# Designing a minibinder against a Caldicellulosiruptor regulatory domain protein

The surface that the binder covers is mostly helical, with a short loop at one edge. Methionines, leucines and phenylalanines make much of it hydrophobic, and charged side chains lie among and around them. It belongs to a regulatory domain protein from Caldicellulosiruptor, and the sequence shown may be just one domain. The binder has 64 residues and meets it with two helices.

Target sequence: MKKIELLKQDMDKVIKEIFMIAIDILGGPKKLVEYKRLTWLASLMEAIFVIYLHNEENKSADEIAEFLGISSQTAKTILQSKPEYAQMKLENSESSEKTHIAGGIAKIAYKKWKEENEKGSMAV

Starting binder: SDEEEEAFKRLLAAFSKALKKLFGSYEDALNKAESDEEKQEAADKFLEDIVDELLKLFKEDRKQ

All structures and binding effects here are computed rather than measured, so they may be mistaken. Each candidate is built on the working design, the best so far, and compared with it. Substitutions are always in the binder, and target residues are identified as such.

## 1. What happens with L to K at position 11 and L to V at position 47?

Predicted binding is reduced. In the first helix, L11 only grazes target A42, and lysine makes no lasting contact. In the second, V47 keeps leucine's partners, target M20, I23 and P29, and adds F19. Elsewhere, binder F23 gains target L38, but binder F15 and L19 lose target T39, and binder L55 loses target M45. The packing seems to shift, and either substitution could be responsible.

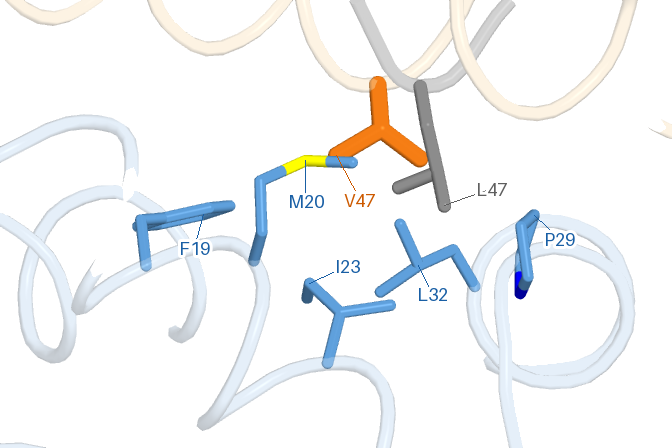
L to V at position 47 beside target F19, M20, I23 and P29, with the old side chain gray, the new one orange and the target's residues blue. These views use one predicted model apiece and draw its polar contacts as dashes; the text counts only contacts that most of the models share.

## 2. How does E to S at position 48 fare?

The predicted effect is negative. E48, in the second helix, forms a salt bridge with target K16. Serine still hydrogen bonds to that lysine, but a neutral hydroxyl is probably a weaker partner than a negatively charged carboxylate.

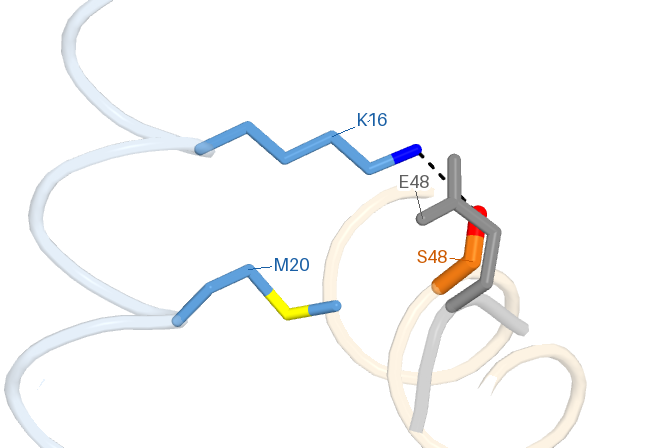
E to S at position 48, with target K16 and M20.

## 3. What comes of F to Y at both positions 8 and 58?

The candidate shows a predicted loss. F8 originally rests against target E46, and F58 against target M45, E46 and F49. With both tyrosines, the binder cannot be placed reliably on the target. Burying a hydroxyl without a hydrogen-bond partner is costly, which might matter at either position.

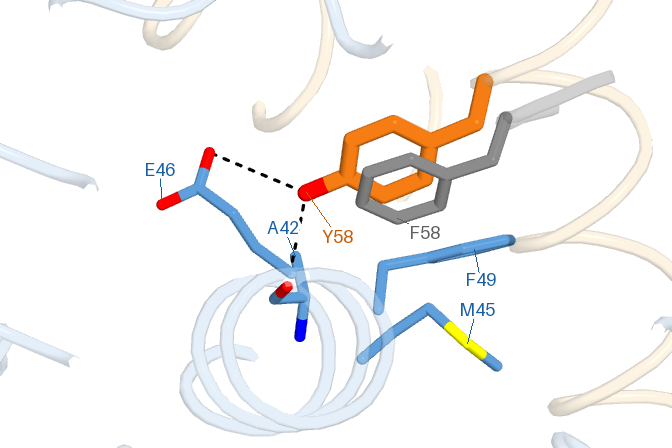
F to Y at position 58, with target A42, M45, E46 and F49.

## 4. What does F to D at position 58 do?

Predicted binding is sharply reduced, and no dependable binding arrangement emerges. Aspartate removes the ring that covers target M45 and F49 and would bring a negative charge near target E46. Lost hydrophobic packing and repulsion are both plausible causes.

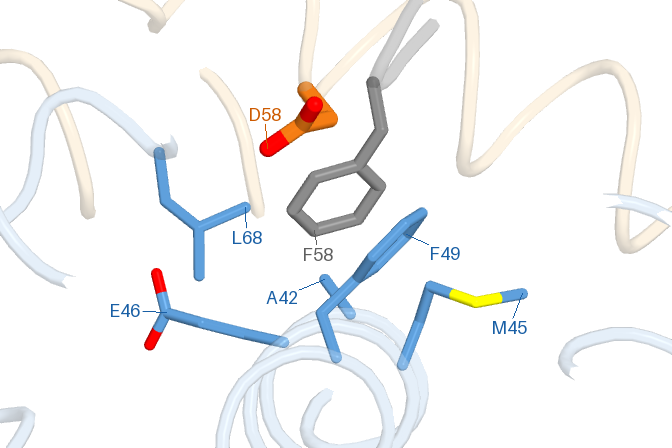
F to D at position 58 near target M45, E46, F49 and L68.

## 5. And F to H at position 58?

This brings a large predicted loss, again with the binder's placement uncertain. Histidine keeps a flat ring, but one that is smaller and more polar. A ring alone is apparently not enough against target M45 and F49.

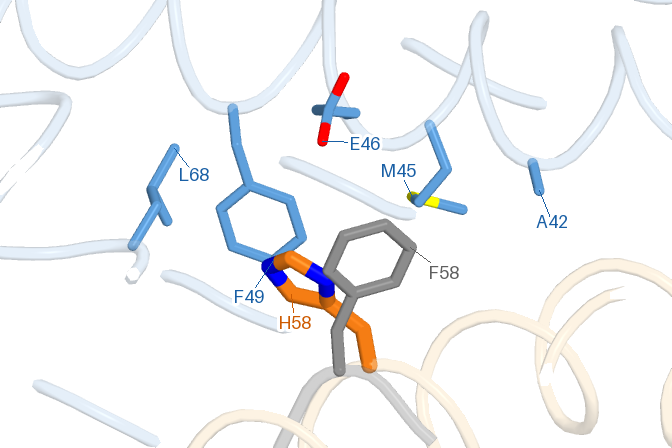
F to H at position 58, shown with target M45, E46, F49 and L68.

## 6. What follows from L to W at position 54?

Predicted binding is reduced. From the second helix, L54 nestles among target F19, L41, A42 and M45. Tryptophan keeps A42 and M45 and reaches F49, but leaves F19 and L41. The first helix gains contacts with target L38, L41 and A42 while losing T39, and the salt bridge from binder E48 to target K16 disappears. The bulky ring probably cannot fit where leucine sits, forcing its neighbours to adjust.

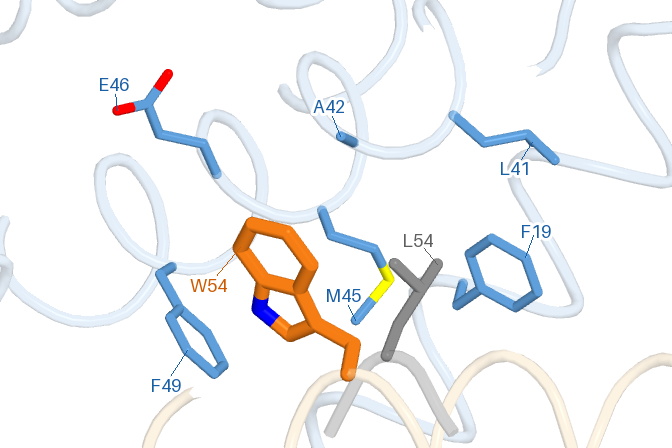
L to W at position 54 among target F19, L41, A42, M45 and F49.

## 7. What is the effect of D to P at position 52?

The predicted effect is strongly negative, and the model finds no trustworthy fit. D52 forms a salt bridge with target K16. Proline removes that charge and also lacks the backbone NH needed for helical hydrogen bonding, so it may distort the second helix.

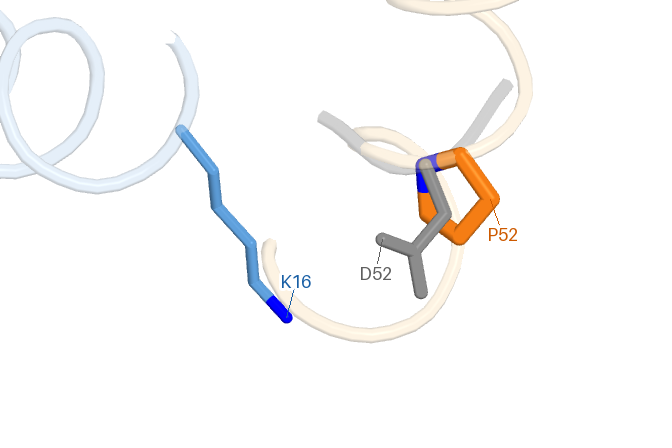
D to P at position 52, with target K16.

## 8. How do E to P at position 4 and L to F at position 47 fare?

Together they give a predicted gain. Near the start of the first helix, where proline is more easily accommodated, position 4 shifts from target G69 and I70 to I70 and S71. L47 touches target M20, I23 and P29, whereas F47 keeps I23 and P29 and extends to L32, V33, L38 and L41. The ring plausibly fills a hydrophobic hollow that leucine only partly occupies, though its contribution cannot be separated from proline's. Both substitutions enter the working design.

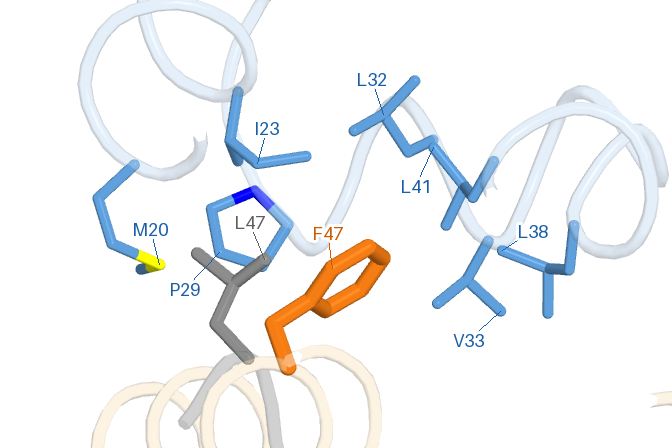
L to F at position 47 among target I23, P29, L32, V33, L38 and L41.

## 9. What about I to M at position 50 with F to Y at position 58?

A large predicted loss follows, with no reliable placement of the binder. I50 lies against target L41, and methionine replaces its branched shape with a longer, more flexible one. Y58 again adds a hydroxyl by the target's M45 and F49. Both candidates with this tyrosine lose ground, which casts suspicion on it, but each carries another substitution.

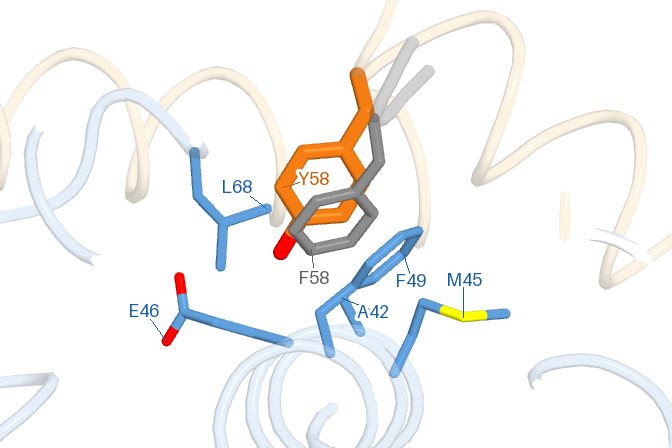
F to Y at position 58 beside target M45, E46, F49 and L68.

## 10. What happens with V to A at position 51?

Predicted binding is improved. Valine and alanine both touch target K16 and F19, so the contacts do not explain the gain. Alanine favors helices more than valine does, and its smaller size may ease a tight fit. A51 joins the working design.

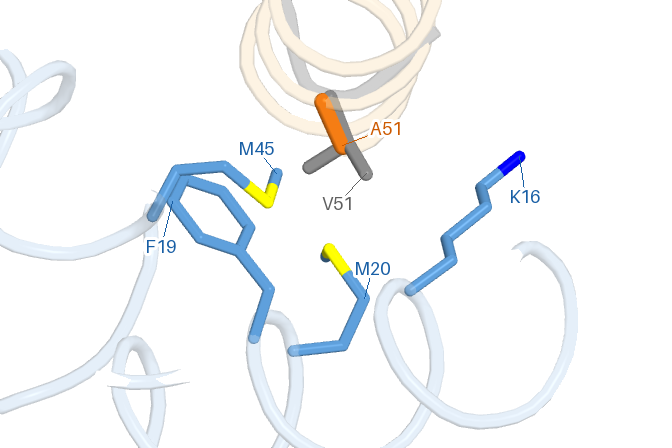
V to A at position 51, with target K16, F19, M20 and M45.

## 11. What comes of F to L at position 15 and A to I at position 43?

The predicted effect is strongly negative, and where the binder sits becomes unclear. F15 in the first helix covers target T39, L41 and A42, while A43 in the second lies against target P29 and K30. Leucine may leave a gap, isoleucine may crowd its neighbours, or both.

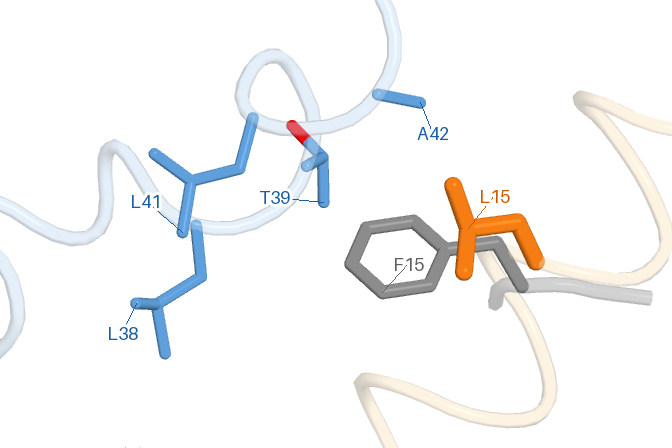
F to L at position 15 near target L38, T39, L41 and A42.

## 12. What does F to L at position 58 do?

Predicted binding drops substantially. Leucine still reaches target M45 and F49 but loses E46. Since this side chain is nonpolar, polarity cannot be the whole story at position 58. Taken with the aspartate, histidine and tyrosine candidates, it suggests that the site needs both phenylalanine's shape and its hydrophobic character.

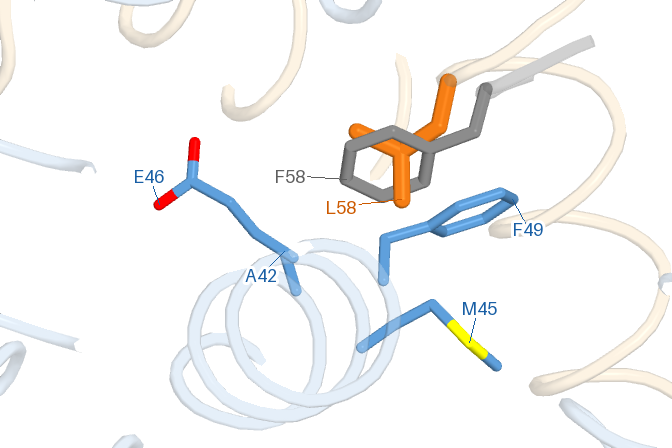
L in place of F at position 58, with target A42, M45, E46 and F49.

## 13. How do L to F at position 54 and R to E at position 62 fare?

The pair brings a large predicted loss and leaves the binding arrangement in doubt. In the working design, R62 forms a salt bridge with target D12 and lies along target F49, F67 and L68. Glutamate would turn that attraction into repulsion. Phenylalanine may also crowd the space by target F19 and L41, as tryptophan seems to, but the two effects cannot be separated.

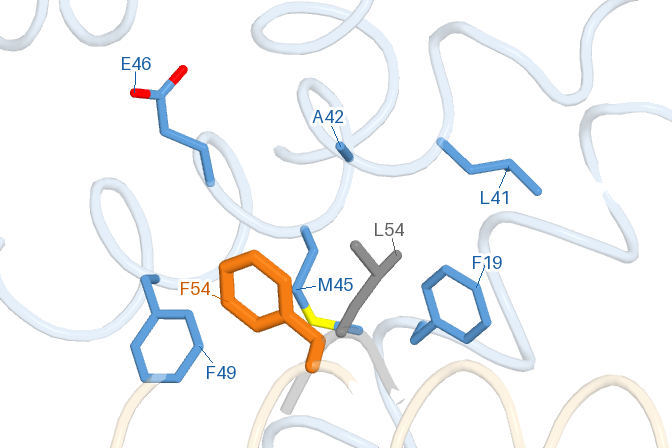
L to F at position 54 among target F19, L41, A42 and M45.

## 14. What follows from F to W at position 15 and L to R at position 55?

Predicted binding is greatly reduced, and the binder sits differently. W15 leaves target T39, reaches F19 and M45, and hydrogen bonds to the target backbone at L41 and A42. Meanwhile, L55's contacts with target D12, I15, K16, M45 and F49 vanish, and arginine merely brushes target M20. A charge probably suits leucine's largely hydrophobic site poorly, though either substitution could drive the move. New hydrogen bonds need not mean a better interface.

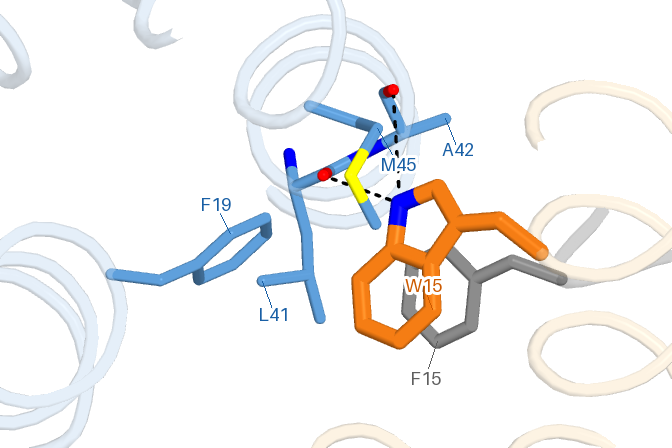
F to W at position 15 with target F19, L41, A42 and M45, the old binder laid onto the new pose.

## 15. What about Q to V at position 40 with F to W at position 46?

The result is a large predicted loss. In the second helix, Q40 rests against target K30, while valine makes no stable contact. W46 touches target V33 and L38, just as phenylalanine does. Elsewhere, binder Y26 loses target V33, and binder R62 loses its salt bridge with target D12. The larger ring may displace Y26, and valine is a poorer helix former than glutamine, but neither cause is established.

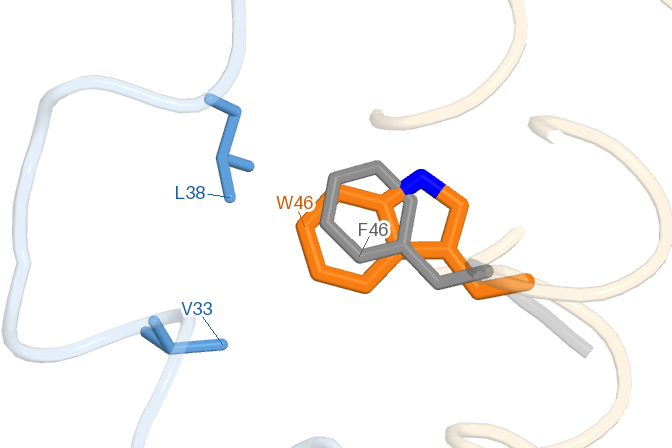
F to W at position 46, with target V33 and L38.

## 16. What is the effect of F to D at position 8 and A to E at position 43?

The predicted effect is strongly negative. F8 lies against target A42 and E46, and aspartate trades that packing for a like charge close to E46. E43 keeps target P29 but loses K30, despite their opposite charges. Binder L19 gains target Y35, while binder P4 loses target I70 and binder Y26 loses target V33. Repulsion at position 8 is a likely contributor, although it is not tested alone.

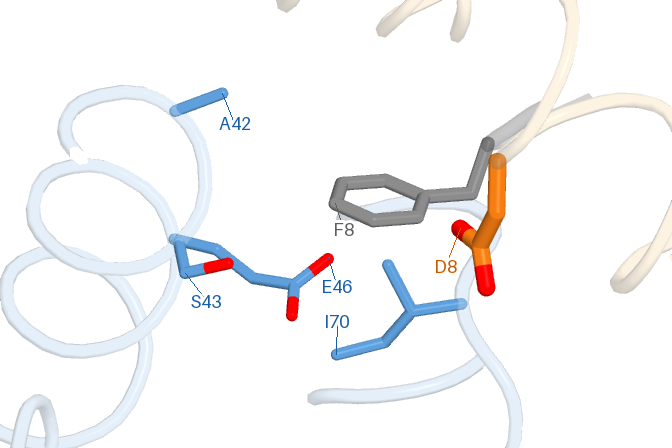
F to D at position 8 near target A42, S43, E46 and I70.

## 17. What happens with Q to D at position 40 and D to R at position 44?

The predicted effect is positive. D40 keeps glutamine's contact with target K30 and adds a salt bridge to it. One helical turn along, D44 hardly reaches target P29, whereas arginine lies against target M20 and P29 and forms a salt bridge with target D24. Binder D52 also gains packing against target K16. Each new charge meets its opposite, which plausibly explains the gain, though the credit belongs to the pair. Both enter the working design.

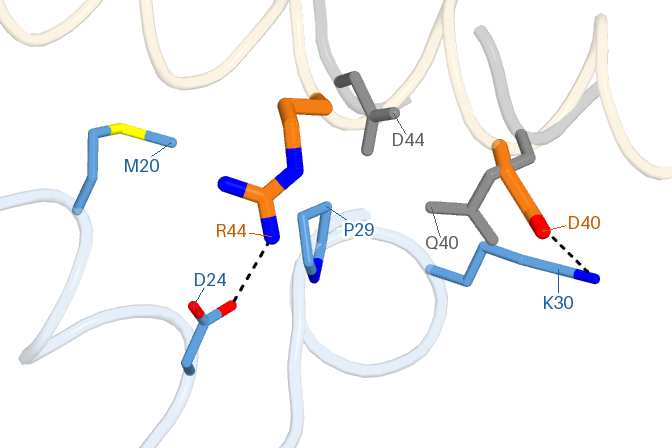
Q to D at position 40 and D to R at position 44, with target M20, D24, P29 and K30.

## 18. How do A to G at position 51 and K to R at position 59 fare?

Predicted binding is sharply reduced, and the binder takes a different pose. A51 sits against target K16 and F19, but glycine only skims target K16 and M20. K59 forms a salt bridge with target D12, while arginine holds no lasting contact despite its matching charge. Glycine may remove useful packing and loosen the helix, though arginine could share the responsibility.

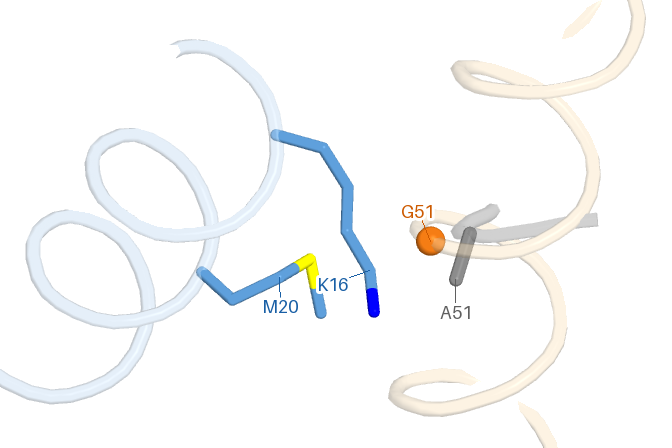
A to G at position 51 with target K16 and M20, the old binder laid onto the new pose.

## 19. What comes of L to V at position 19 and A to Y at position 43?

This candidate shows a predicted loss. Binder L19 spans target L38 and T39, while the shorter valine reaches only L38. Y43 keeps alanine's partners, target P29 and K30, but binder D40 loses its contact and salt bridge with K30, and binder R44 loses P29. Tyrosine may crowd these neighbours, and the shortened side chain at position 19 may add to the cost.

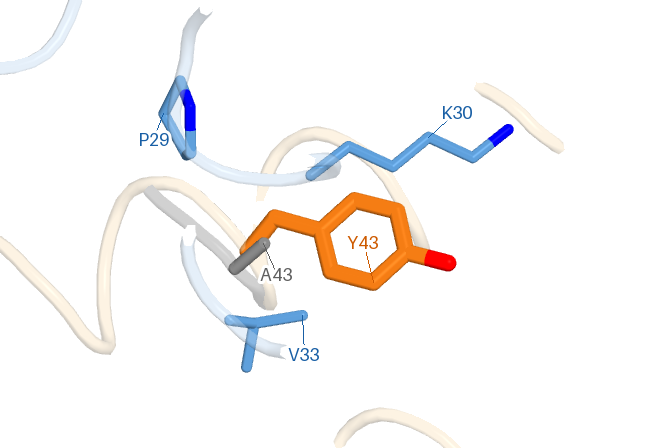
A to Y at position 43, with target P29, K30 and V33.

## The best design and what this target wants

The best design is candidate 17, with a confidently modelled interface and a large predicted gain over the start. It carries E to P at position 4, Q to D at position 40, D to R at position 44, L to F at position 47 and V to A at position 51.

Final binder: SDEPEEAFKRLLAAFSKALKKLFGSYEDALNKAESDEEKDEAARKFFEDIADELLKLFKEDRKQ

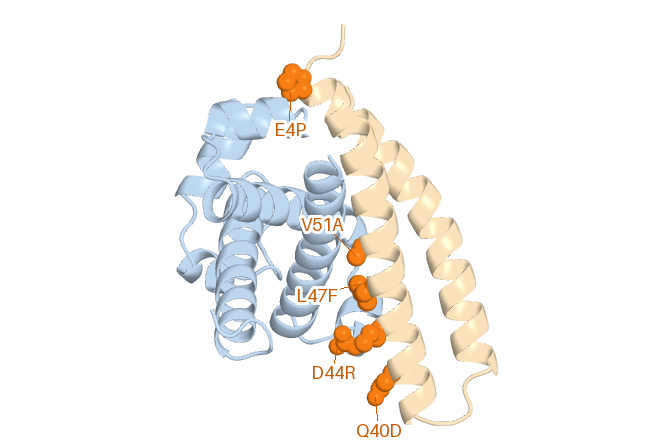
The whole final complex, with the target pale blue, the binder pale orange and the side chains that differ from the start as orange spheres.

The predictions favor a hydrophobic core with closely matched side-chain sizes. The clearest preferences are phenylalanine at position 58 against target M45 and F49, leucine at 54 against target F19 and L41, and alanine at 51. Paired substitutions give less certain support to binder F47 in the hollow around target I23, L32 and L38, to F46, I50 and L55 along the same helix, and to P4, F8, F15 and L19 in the first helix.

Around that core, the predictions favor complementary charges: binder D40 for target K30, R44 for target D24, acidic residues at 48 and 52 near target K16, and K59 and R62 for target D12. They disfavor negative charge beside target E46, smaller or more polar residues at 58, and proline at 52. With the caution due to paired substitutions, they also argue against glycine at 51 and anything bulkier than alanine at 43.